Side-chain preferences of a nanobody against a DUF4440 domain

The nanobody covers a surface of a DUF4440 domain-containing protein from Actinomycetes made up of a short helix, the loops on either side of it and nearby strand residues. All structures are computed, and each gain, loss or tie in binding comes from calculation rather than experiment. Both chains are numbered sequentially, without an antibody numbering scheme.

Target sequence: MPGTDHGIVRDVLDEWKAGIDAHDPARVAAVFTDDAVFQGLHPYTVGRDGVFAYYDGQPQGLTVTYRVEEVRRPADGVLLGYGRADFTRADGTMIPLMLGVVVIHTGDGWRIQQYQVSAVPS

Starting nanobody: EVQLQASGGGLVQAGGSLRLSCAASGSFFSVLHMAWYRQSPGKERELVAKSSALGTEYADSVKGRFTISNDAAKNTVDLQMNSLKPEDTAVYYCNAVVVDRSGRRIRVLDVWGQGTQVTVSS

Co-folded model of the target and the binder:
């Protein structure tokens, strides 16, 4: 059960990562639900359009690595994921972030319904 | 409503410098990113420089000569253009992608300025 839940969260984040690494904001946005609450390094947006716009605006060559630290299943079809997301610019500089997601099971598969980053605590 | 006001264009000799400025005004919650584009006669509009939460990006043709900077307190984005060449002659447009929460819903708006002419003589 916990390994399966971690696997689900990782599969969703792998698709998110693939879209970011390819600079394909439509692919990134498709990982989210159409009502997703999304908070990157700007005040939040709601819906796939905000996710698209946020990642479309990032520089070419941006990549991300992540590590899932915690997973919870508060209800059937709902997973909480928490961990790290480290964004690396084309010049090699890195932006380390904490990442929290709510992932829900839809008719089309698992999608992110809430996404929030914050600074890594010092 | 959101408006972008660009200024600073003009005529300059090759090798010279100009600084373009763009100010965003109106009712909006936040700016996701701001950019400068340009369009020469007979060509498509092209990205010159973009500033976003995760970094900046420059067209290859302007790297090392142009610098984008923003002032979040003033909602401005500037483009410092050094070592200007005749091929830099174009209408320069500022662009912002903003989040509007002043209405009943959250919207992402793609806003464009009116353009400012830059002419570089040989």
């Amino acid at each position: 059960m916990p390994g399966t839940d971690h696997g689900i969260v990782r599969d969703v984040l792998d698709e998110w990562k693939a879209g970011i690494d390819a600079h394909d904001p439509a692919r990134v946005a498709a990982v989210f639900t159409d009502d997703a609450v999304f908070q990157g390094l700007h005040p939040y947006t709601v819906g796939r359009d905000g996710v698209f716009a946020y990642y479309d605006g990032q520089p070419q060559g941006l990549t991300v690595t992540y590590r899932v630290e915690e997973v919870r299943r508060p209800a059937d079809g709902v997973l909480l994921g928490y961990g790290r997301a480290d964004f690396t610019r084309a010049d090699g500089t890195m932006i380390p972030l904490m990442l929290g997601v709510v992932v829900i099971h839809t008719g089309d598969g698992w999608r992110i319904q809430q996404y929030q980053v914050s600074a890594v605590p010092s | 409503e959101v408006q972008l006001q660009a200024s600073g264009g003009g005529l300059v000799q090759a090798g010279g410098s100009l600084r373009l400025s763009c100010a965003a005004s109106g009712s909006f919650f936040s700016v996701l990113h701001m950019a400068w584009y340009r369009q020469s006669p007979g060509k498509e509009r092209e990205l010159v420089a973009k500033s976003s939460a995760l970094g900046t990006e420059y067209a290859d043709s302007v790297k090392g000569r142009f610098t984008i900077s923003n002032d979040a307190a003033k909602n401005t984005v500037d483009l410092q253009m050094n070592s200007l060449k005749p091929e830099d002659t174009a209408v320069y447009y500022c662009n912002a992608v903003v989040v509007d929460r002043s209405g009943r819903r959250i919207r992402v708006l793609d806003v464009w300025g009116q353009g400012t002419q830059v002419t570089v003589s040989s």

Every swap is in the nanobody, and each variant is built on and compared with the running best, initially the starting design.

Glu57Tyr changes a CDR2 residue that rests on target Pro59 and Gln60 and hydrogen bonds to the Gln60 backbone. The variant is inferior by the score. Tyrosine makes no lasting contact, suggesting that the ring cannot replace the acidic side chain against this loop.

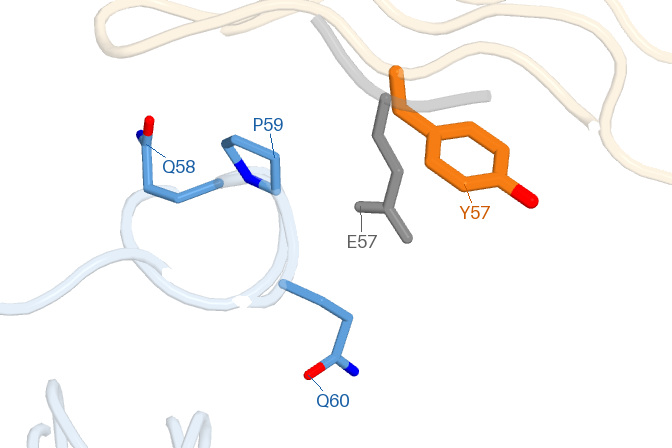
Glu57Tyr beside target Gln58, Pro59 and Gln60, with the old side chain gray, the new one orange and target residues blue. These views use one predicted model apiece and draw its polar contacts as dashes; the text counts only contacts that most of the models share.

Ser30Thr+Lys50Ser alters a CDR1 serine lying against target Pro43 and a CDR2 lysine that touches target Gly57 and bonds to the Asp56 backbone. The modelled interaction gets much weaker. No reliable binding mode emerges. Serine is probably too short to replace the lysine's bond, but the two swaps cannot be separated.

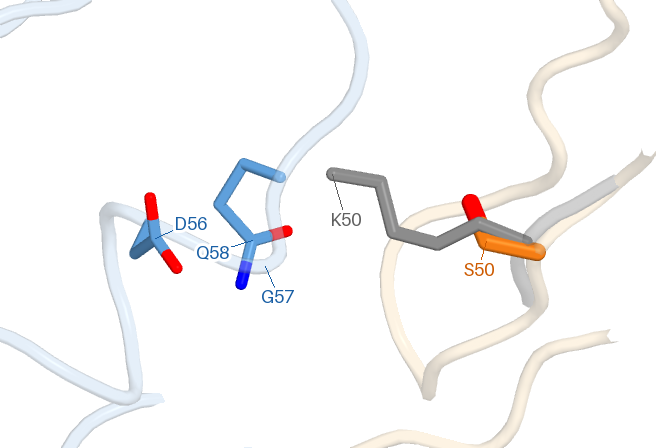
Lys50Ser overlaid on the earlier pose, near target Asp56, Gly57 and Gln58.

Arg101Phe replaces a CDR3 arginine that lies on target Tyr44 and hydrogen bonds to its backbone. It underperforms badly in silico. The complex becomes uncertain, possibly because phenylalanine has no hydrogen bond donor in its side chain.

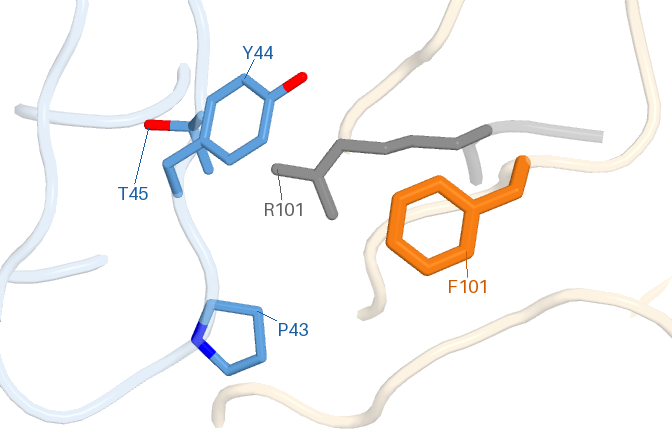
Arg101Phe overlaid on the earlier pose, near target Pro43, Tyr44 and Thr45.

Leu54Gly removes a CDR2 side chain nestled among target Leu41, Gln58, Leu62, Phe87 and Ile95, at a position whose backbone bonds to target Gln58 and Arg89. The result is far inferior by the score. The nanobody has no dependable placement, presumably because this largely hydrophobic pocket is left empty.

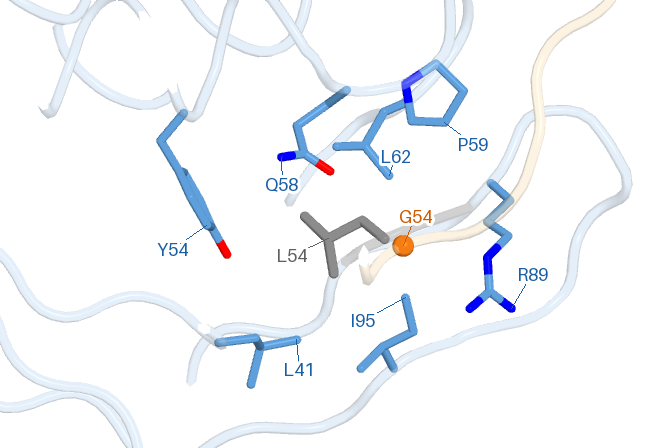
Leu54Gly overlaid on the earlier pose, among target Leu41, Gln58, Leu62 and Ile95.

Leu54His puts an imidazole in place of the same pocket leucine. The modelled interaction weakens sharply. No trustworthy complex forms, and a flat, polar ring is likely a poor match for these nonpolar walls.

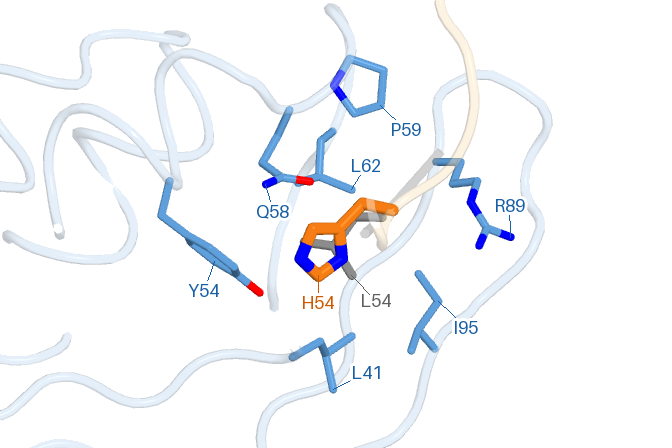
Leu54His overlaid on the earlier pose, among target Leu41, Gln58, Leu62 and Ile95.

Phe29Arg changes a CDR1 residue with no persistent target contact. The score is essentially unchanged, and the swap is not kept. Arg29 lies on target Tyr44 and bonds to its backbone, while nanobody Arg101 loses those same contacts. One arginine appears simply to substitute for the other.

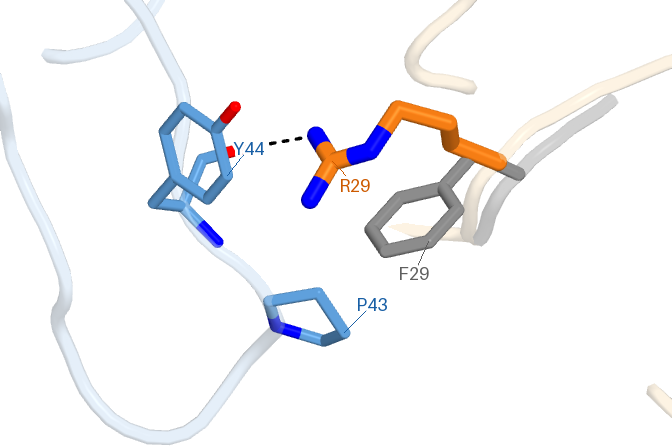
Phe29Arg near target Pro43 and Tyr44.

Gly55Thr adds a side chain in CDR2 where glycine only grazes target Pro59 and Arg89. This variant underperforms heavily in silico. Its placement is unresolved; the loop beside the pocket leucine may need glycine's small size or backbone freedom.

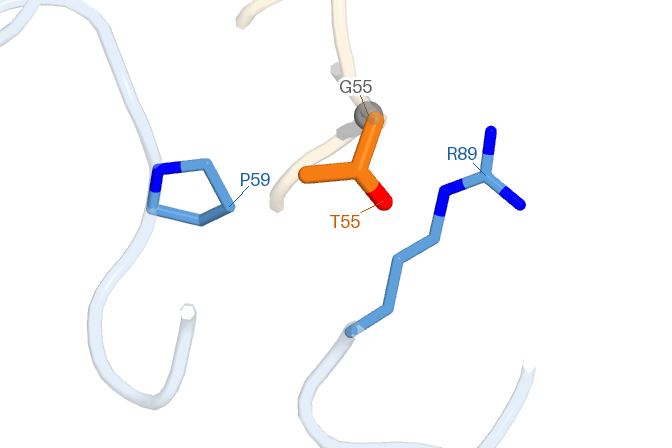
Gly55Thr near target Pro59 and Arg89.

Leu54Asn+Val99Leu changes both the pocket leucine and a CDR3 valine resting on target Thr45. The modelled interaction is much weaker. No clear binding mode remains. A polar amide in the pocket is a plausible cause, although a contribution from Val99Leu cannot be excluded.

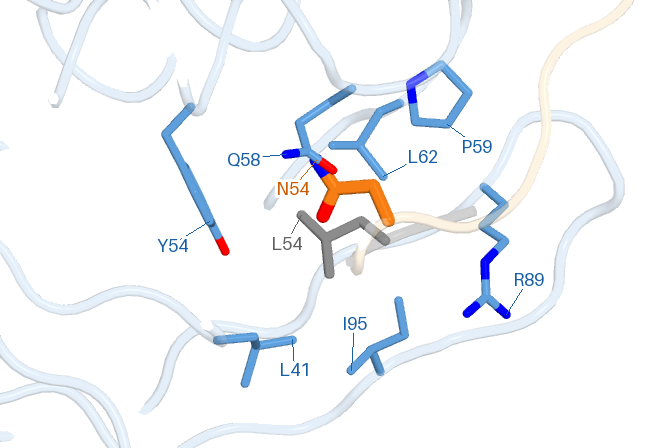
Leu54Asn overlaid on the earlier pose, among target Leu41, Gln58, Leu62 and Ile95.

Val108Lys lengthens a CDR3 residue that just brushes Asp49, Gly50 and Ala53 on the target helix. It proves inferior by the score. Lysine touches target Ala53 but forms no salt bridge with Asp49. Despite small gains elsewhere, nanobody His33 and Lys50 lose their bonds to the helix backbone, so the long, charged side chain may disturb the fit.

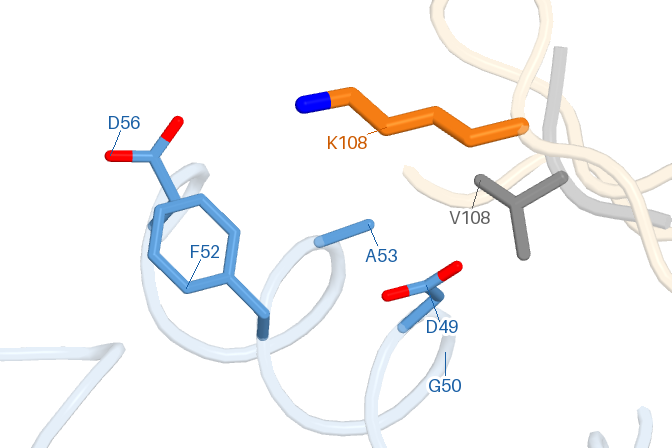
Val108Lys near target Asp49, Gly50, Ala53 and Asp56.

Val108Ile adds a single carbon to the same lightly touching valine. The variant outperforms the starting design in silico and becomes the running best. Isoleucine sits against target Asp49 and Gly50, and nanobody Leu32 gains contact with target Ala53. The extra carbon probably closes a small gap over the helix.

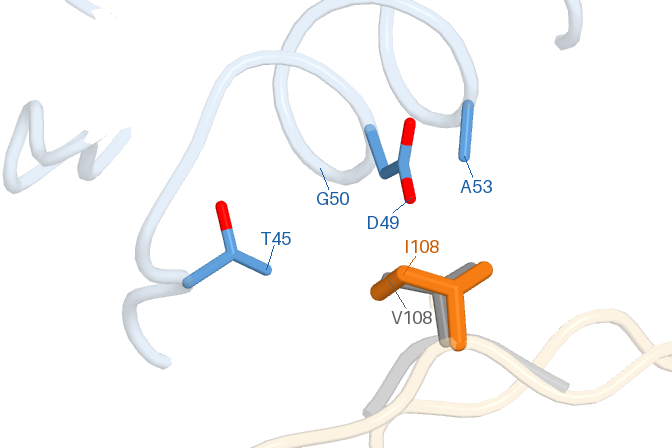
Val108Ile near target Thr45, Asp49, Gly50 and Ala53.

Arg101Tyr revisits the arginine bonded to the backbone of target Tyr44. The modelled interaction holds about level, so arginine stays. Tyrosine keeps the hydrogen bond and also lies against Tyr44. The contrast with phenylalanine, though tested on a slightly different background, suggests that a donor matters more here than a charge.

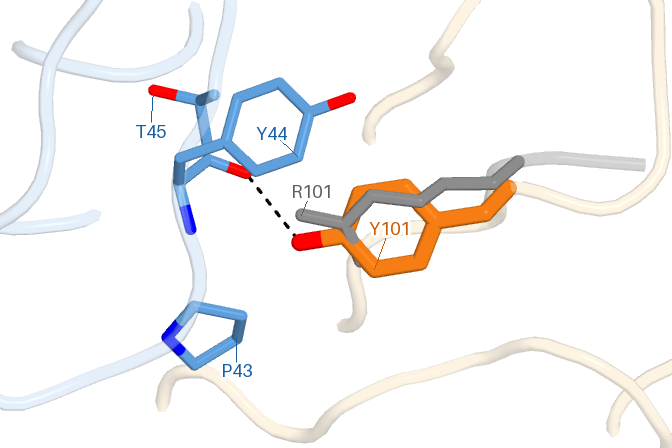
Arg101Tyr near target Pro43, Tyr44 and Thr45.

Ser52Tyr enlarges a CDR2 serine that bonds to the target Gly57 backbone and both touches and bonds to Gln58. By the score it is markedly inferior. The model finds no convincing arrangement, probably because the ring cannot fit where serine approaches the target so closely.

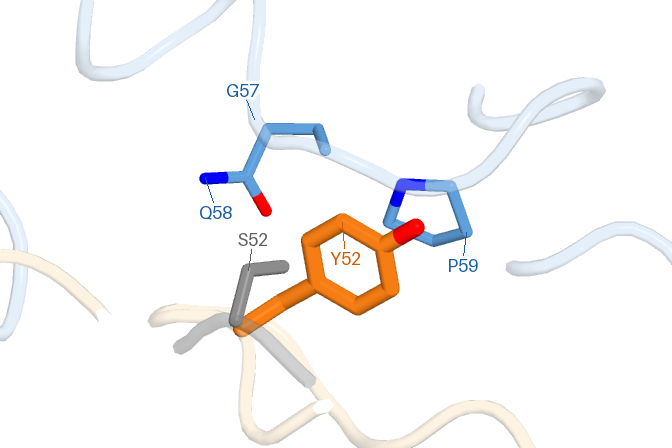
Ser52Tyr near target Gly57, Gln58 and Pro59.

Leu54Val shortens the leucine that contacts target Leu62, Phe87 and their pocket neighbours. The modelled interaction becomes far weaker. The binding mode is again undefined. Since valine is also nonpolar, the pocket appears to require leucine's reach and shape as well as its hydrophobicity.

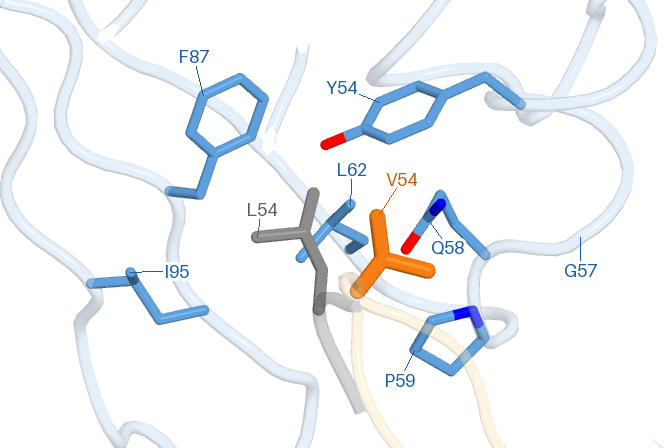
Leu54Val overlaid on the earlier pose, among target Tyr54, Leu62, Phe87 and Ile95.

Gly55Met places a flexible side chain where glycine skims target Gln58, Pro59 and Arg89. In silico, it underperforms by a wide margin. As with threonine, no credible complex results, which points to a need for glycine rather than a problem with branching alone.

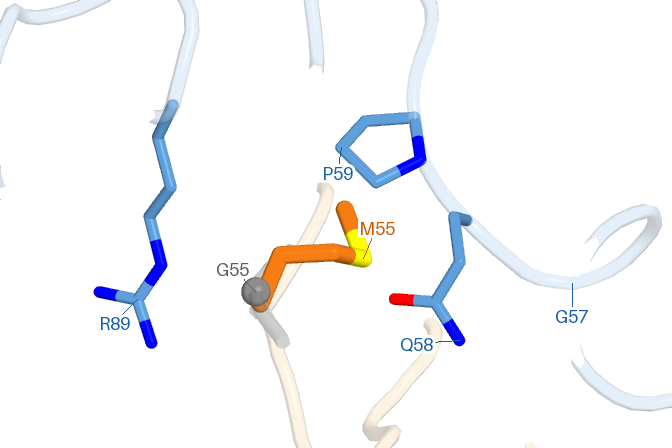
Gly55Met near target Gly57, Gln58, Pro59 and Arg89.

Glu57Asp shortens the acidic residue that lies on target Pro59 and Gln60 and bonds to the Gln60 backbone. It is superior by the score and is carried forward. Aspartate keeps all these contacts. Nanobody Val31 makes a backbone bond to target His42, while Ser52 loses target Gln58 and Leu54 loses target Leu41. These shifts do not clearly explain the gain, though a shorter side chain may hold the same bond with less loss of freedom.

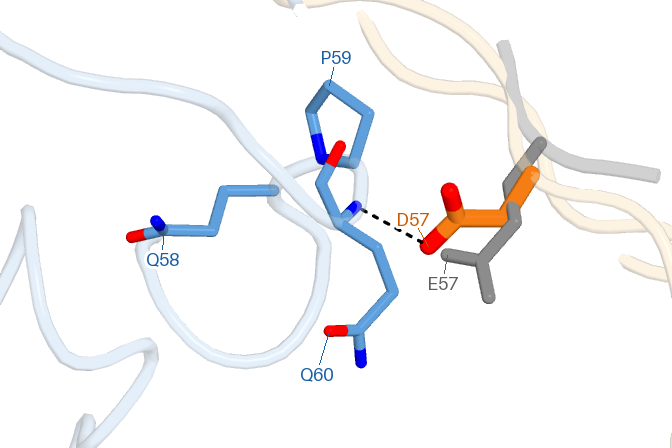
Glu57Asp beside target Gln58, Pro59 and Gln60.

Ile108Phe enlarges the isoleucine that now rests on target Thr45, Asp49 and Gly50. The modelled interaction gets substantially weaker. Phenylalanine touches the same residues, and nanobody Ile106 moves from target Tyr44 to Val46. The contacts hardly account for so large a loss, but the ring may be too bulky for the site.

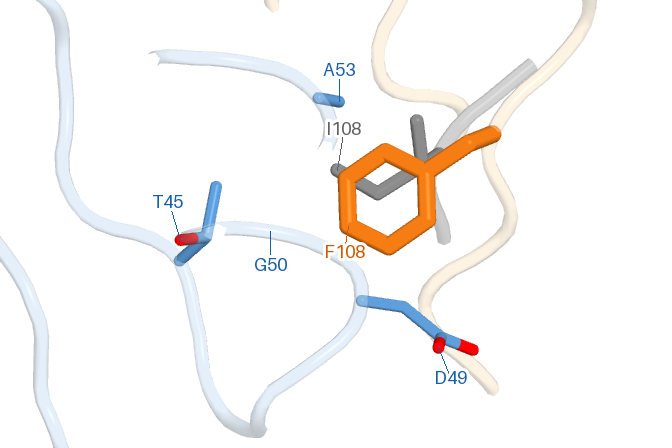
Ile108Phe near target Thr45, Asp49, Gly50 and Ala53.

Phe28Ile+Ile106Gln changes a CDR1 residue with no stable target contact and a CDR3 residue lying on target Tyr44. The pair outperforms the running best in silico and replaces it. Ile28 makes no steady contact, whereas Gln106 rests on target Thr45 and Val46 and bonds to the Val46 backbone. Nanobody Phe29 settles onto target Pro43 and Tyr44, although some contacts with target His42 are lost. The new hydrogen bond may help, but Ile28 could also reshape CDR1, and neither swap is tested alone.

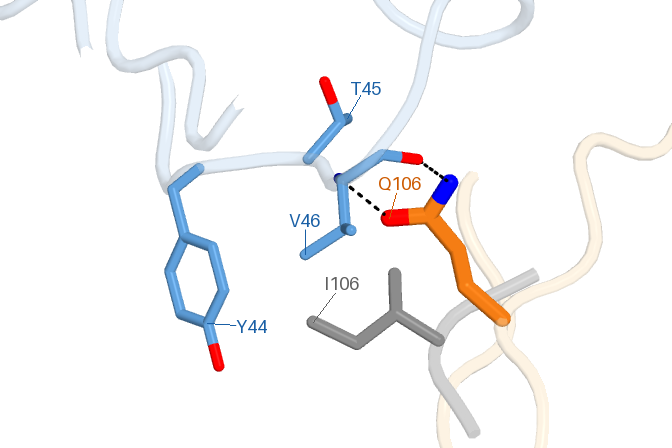
Ile106Gln near target Tyr44, Thr45 and Val46.

Ser52Val replaces the serine bonded to the target Gly57 backbone. The variant is far inferior by the score. Valine touches target Gln58 but cannot make that bond, and nanobody Asp57 loses its bond to target Gln60 as CDR2 contacts rearrange. Together with the tyrosine result, this suggests that the position needs to be both small and polar.

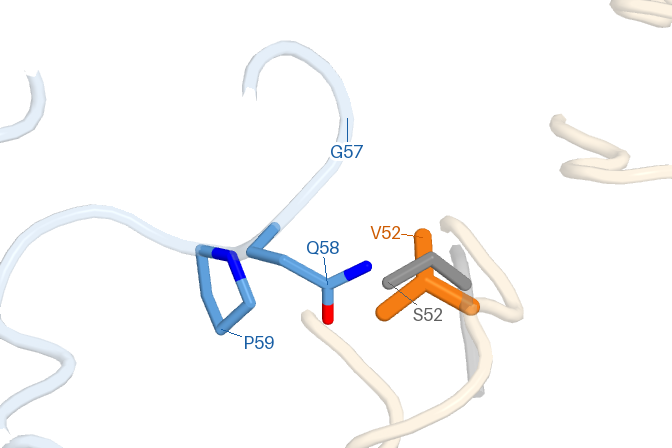
Ser52Val near target Gly57, Gln58 and Pro59.

The best design overall carries Phe28Ile+Glu57Asp+Ile106Gln+Val108Ile. It is far superior to the starting design by the score, and its interface is predicted with confidence.

Final nanobody: EVQLQASGGGLVQAGGSLRLSCAASGSIFSVLHMAWYRQSPGKERELVAKSSALGTDYADSVKGRFTISNDAAKNTVDLQMNSLKPEDTAVYYCNAVVVDRSGRRQRILDVWGQGTQVTVSS

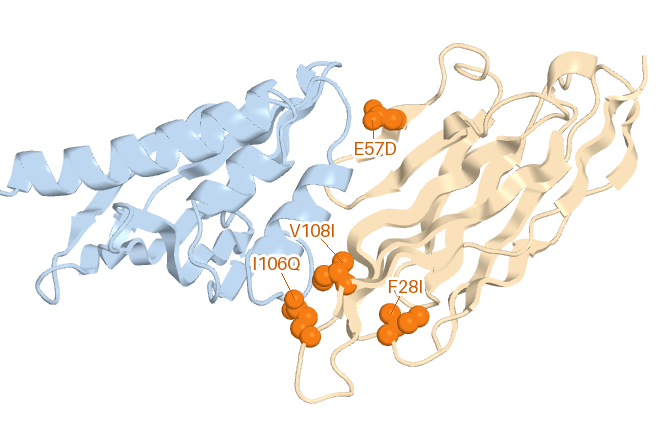
The final complex, with the target pale blue, the nanobody pale orange and side chains that differ from the start as orange spheres.

The predictions favor a binder anchored by CDR2, with Leu54 filling the pocket formed by target Tyr54, Gln58, Leu62 and Phe87, and with glycine beside it at 55. They also favor polar side chains that meet the target's exposed backbone: Ser52 to target Gly57, a short acidic residue at 57 to target Gln60, and His33 and Lys50 to the helix, although these last two are not varied individually.

In CDR3, the models prefer a medium aliphatic side chain at 108 over target Asp49 and Gly50, and arginine or tyrosine at 101 beside target Tyr44. Glutamine at 106 is tentatively favored, and CDR1 completes the cover over target His42 to Tyr44. The predictions argue against a smaller or more polar residue at 54, added bulk at 55, valine or tyrosine at 52, tyrosine at 57, phenylalanine at 101, and lysine or phenylalanine at 108.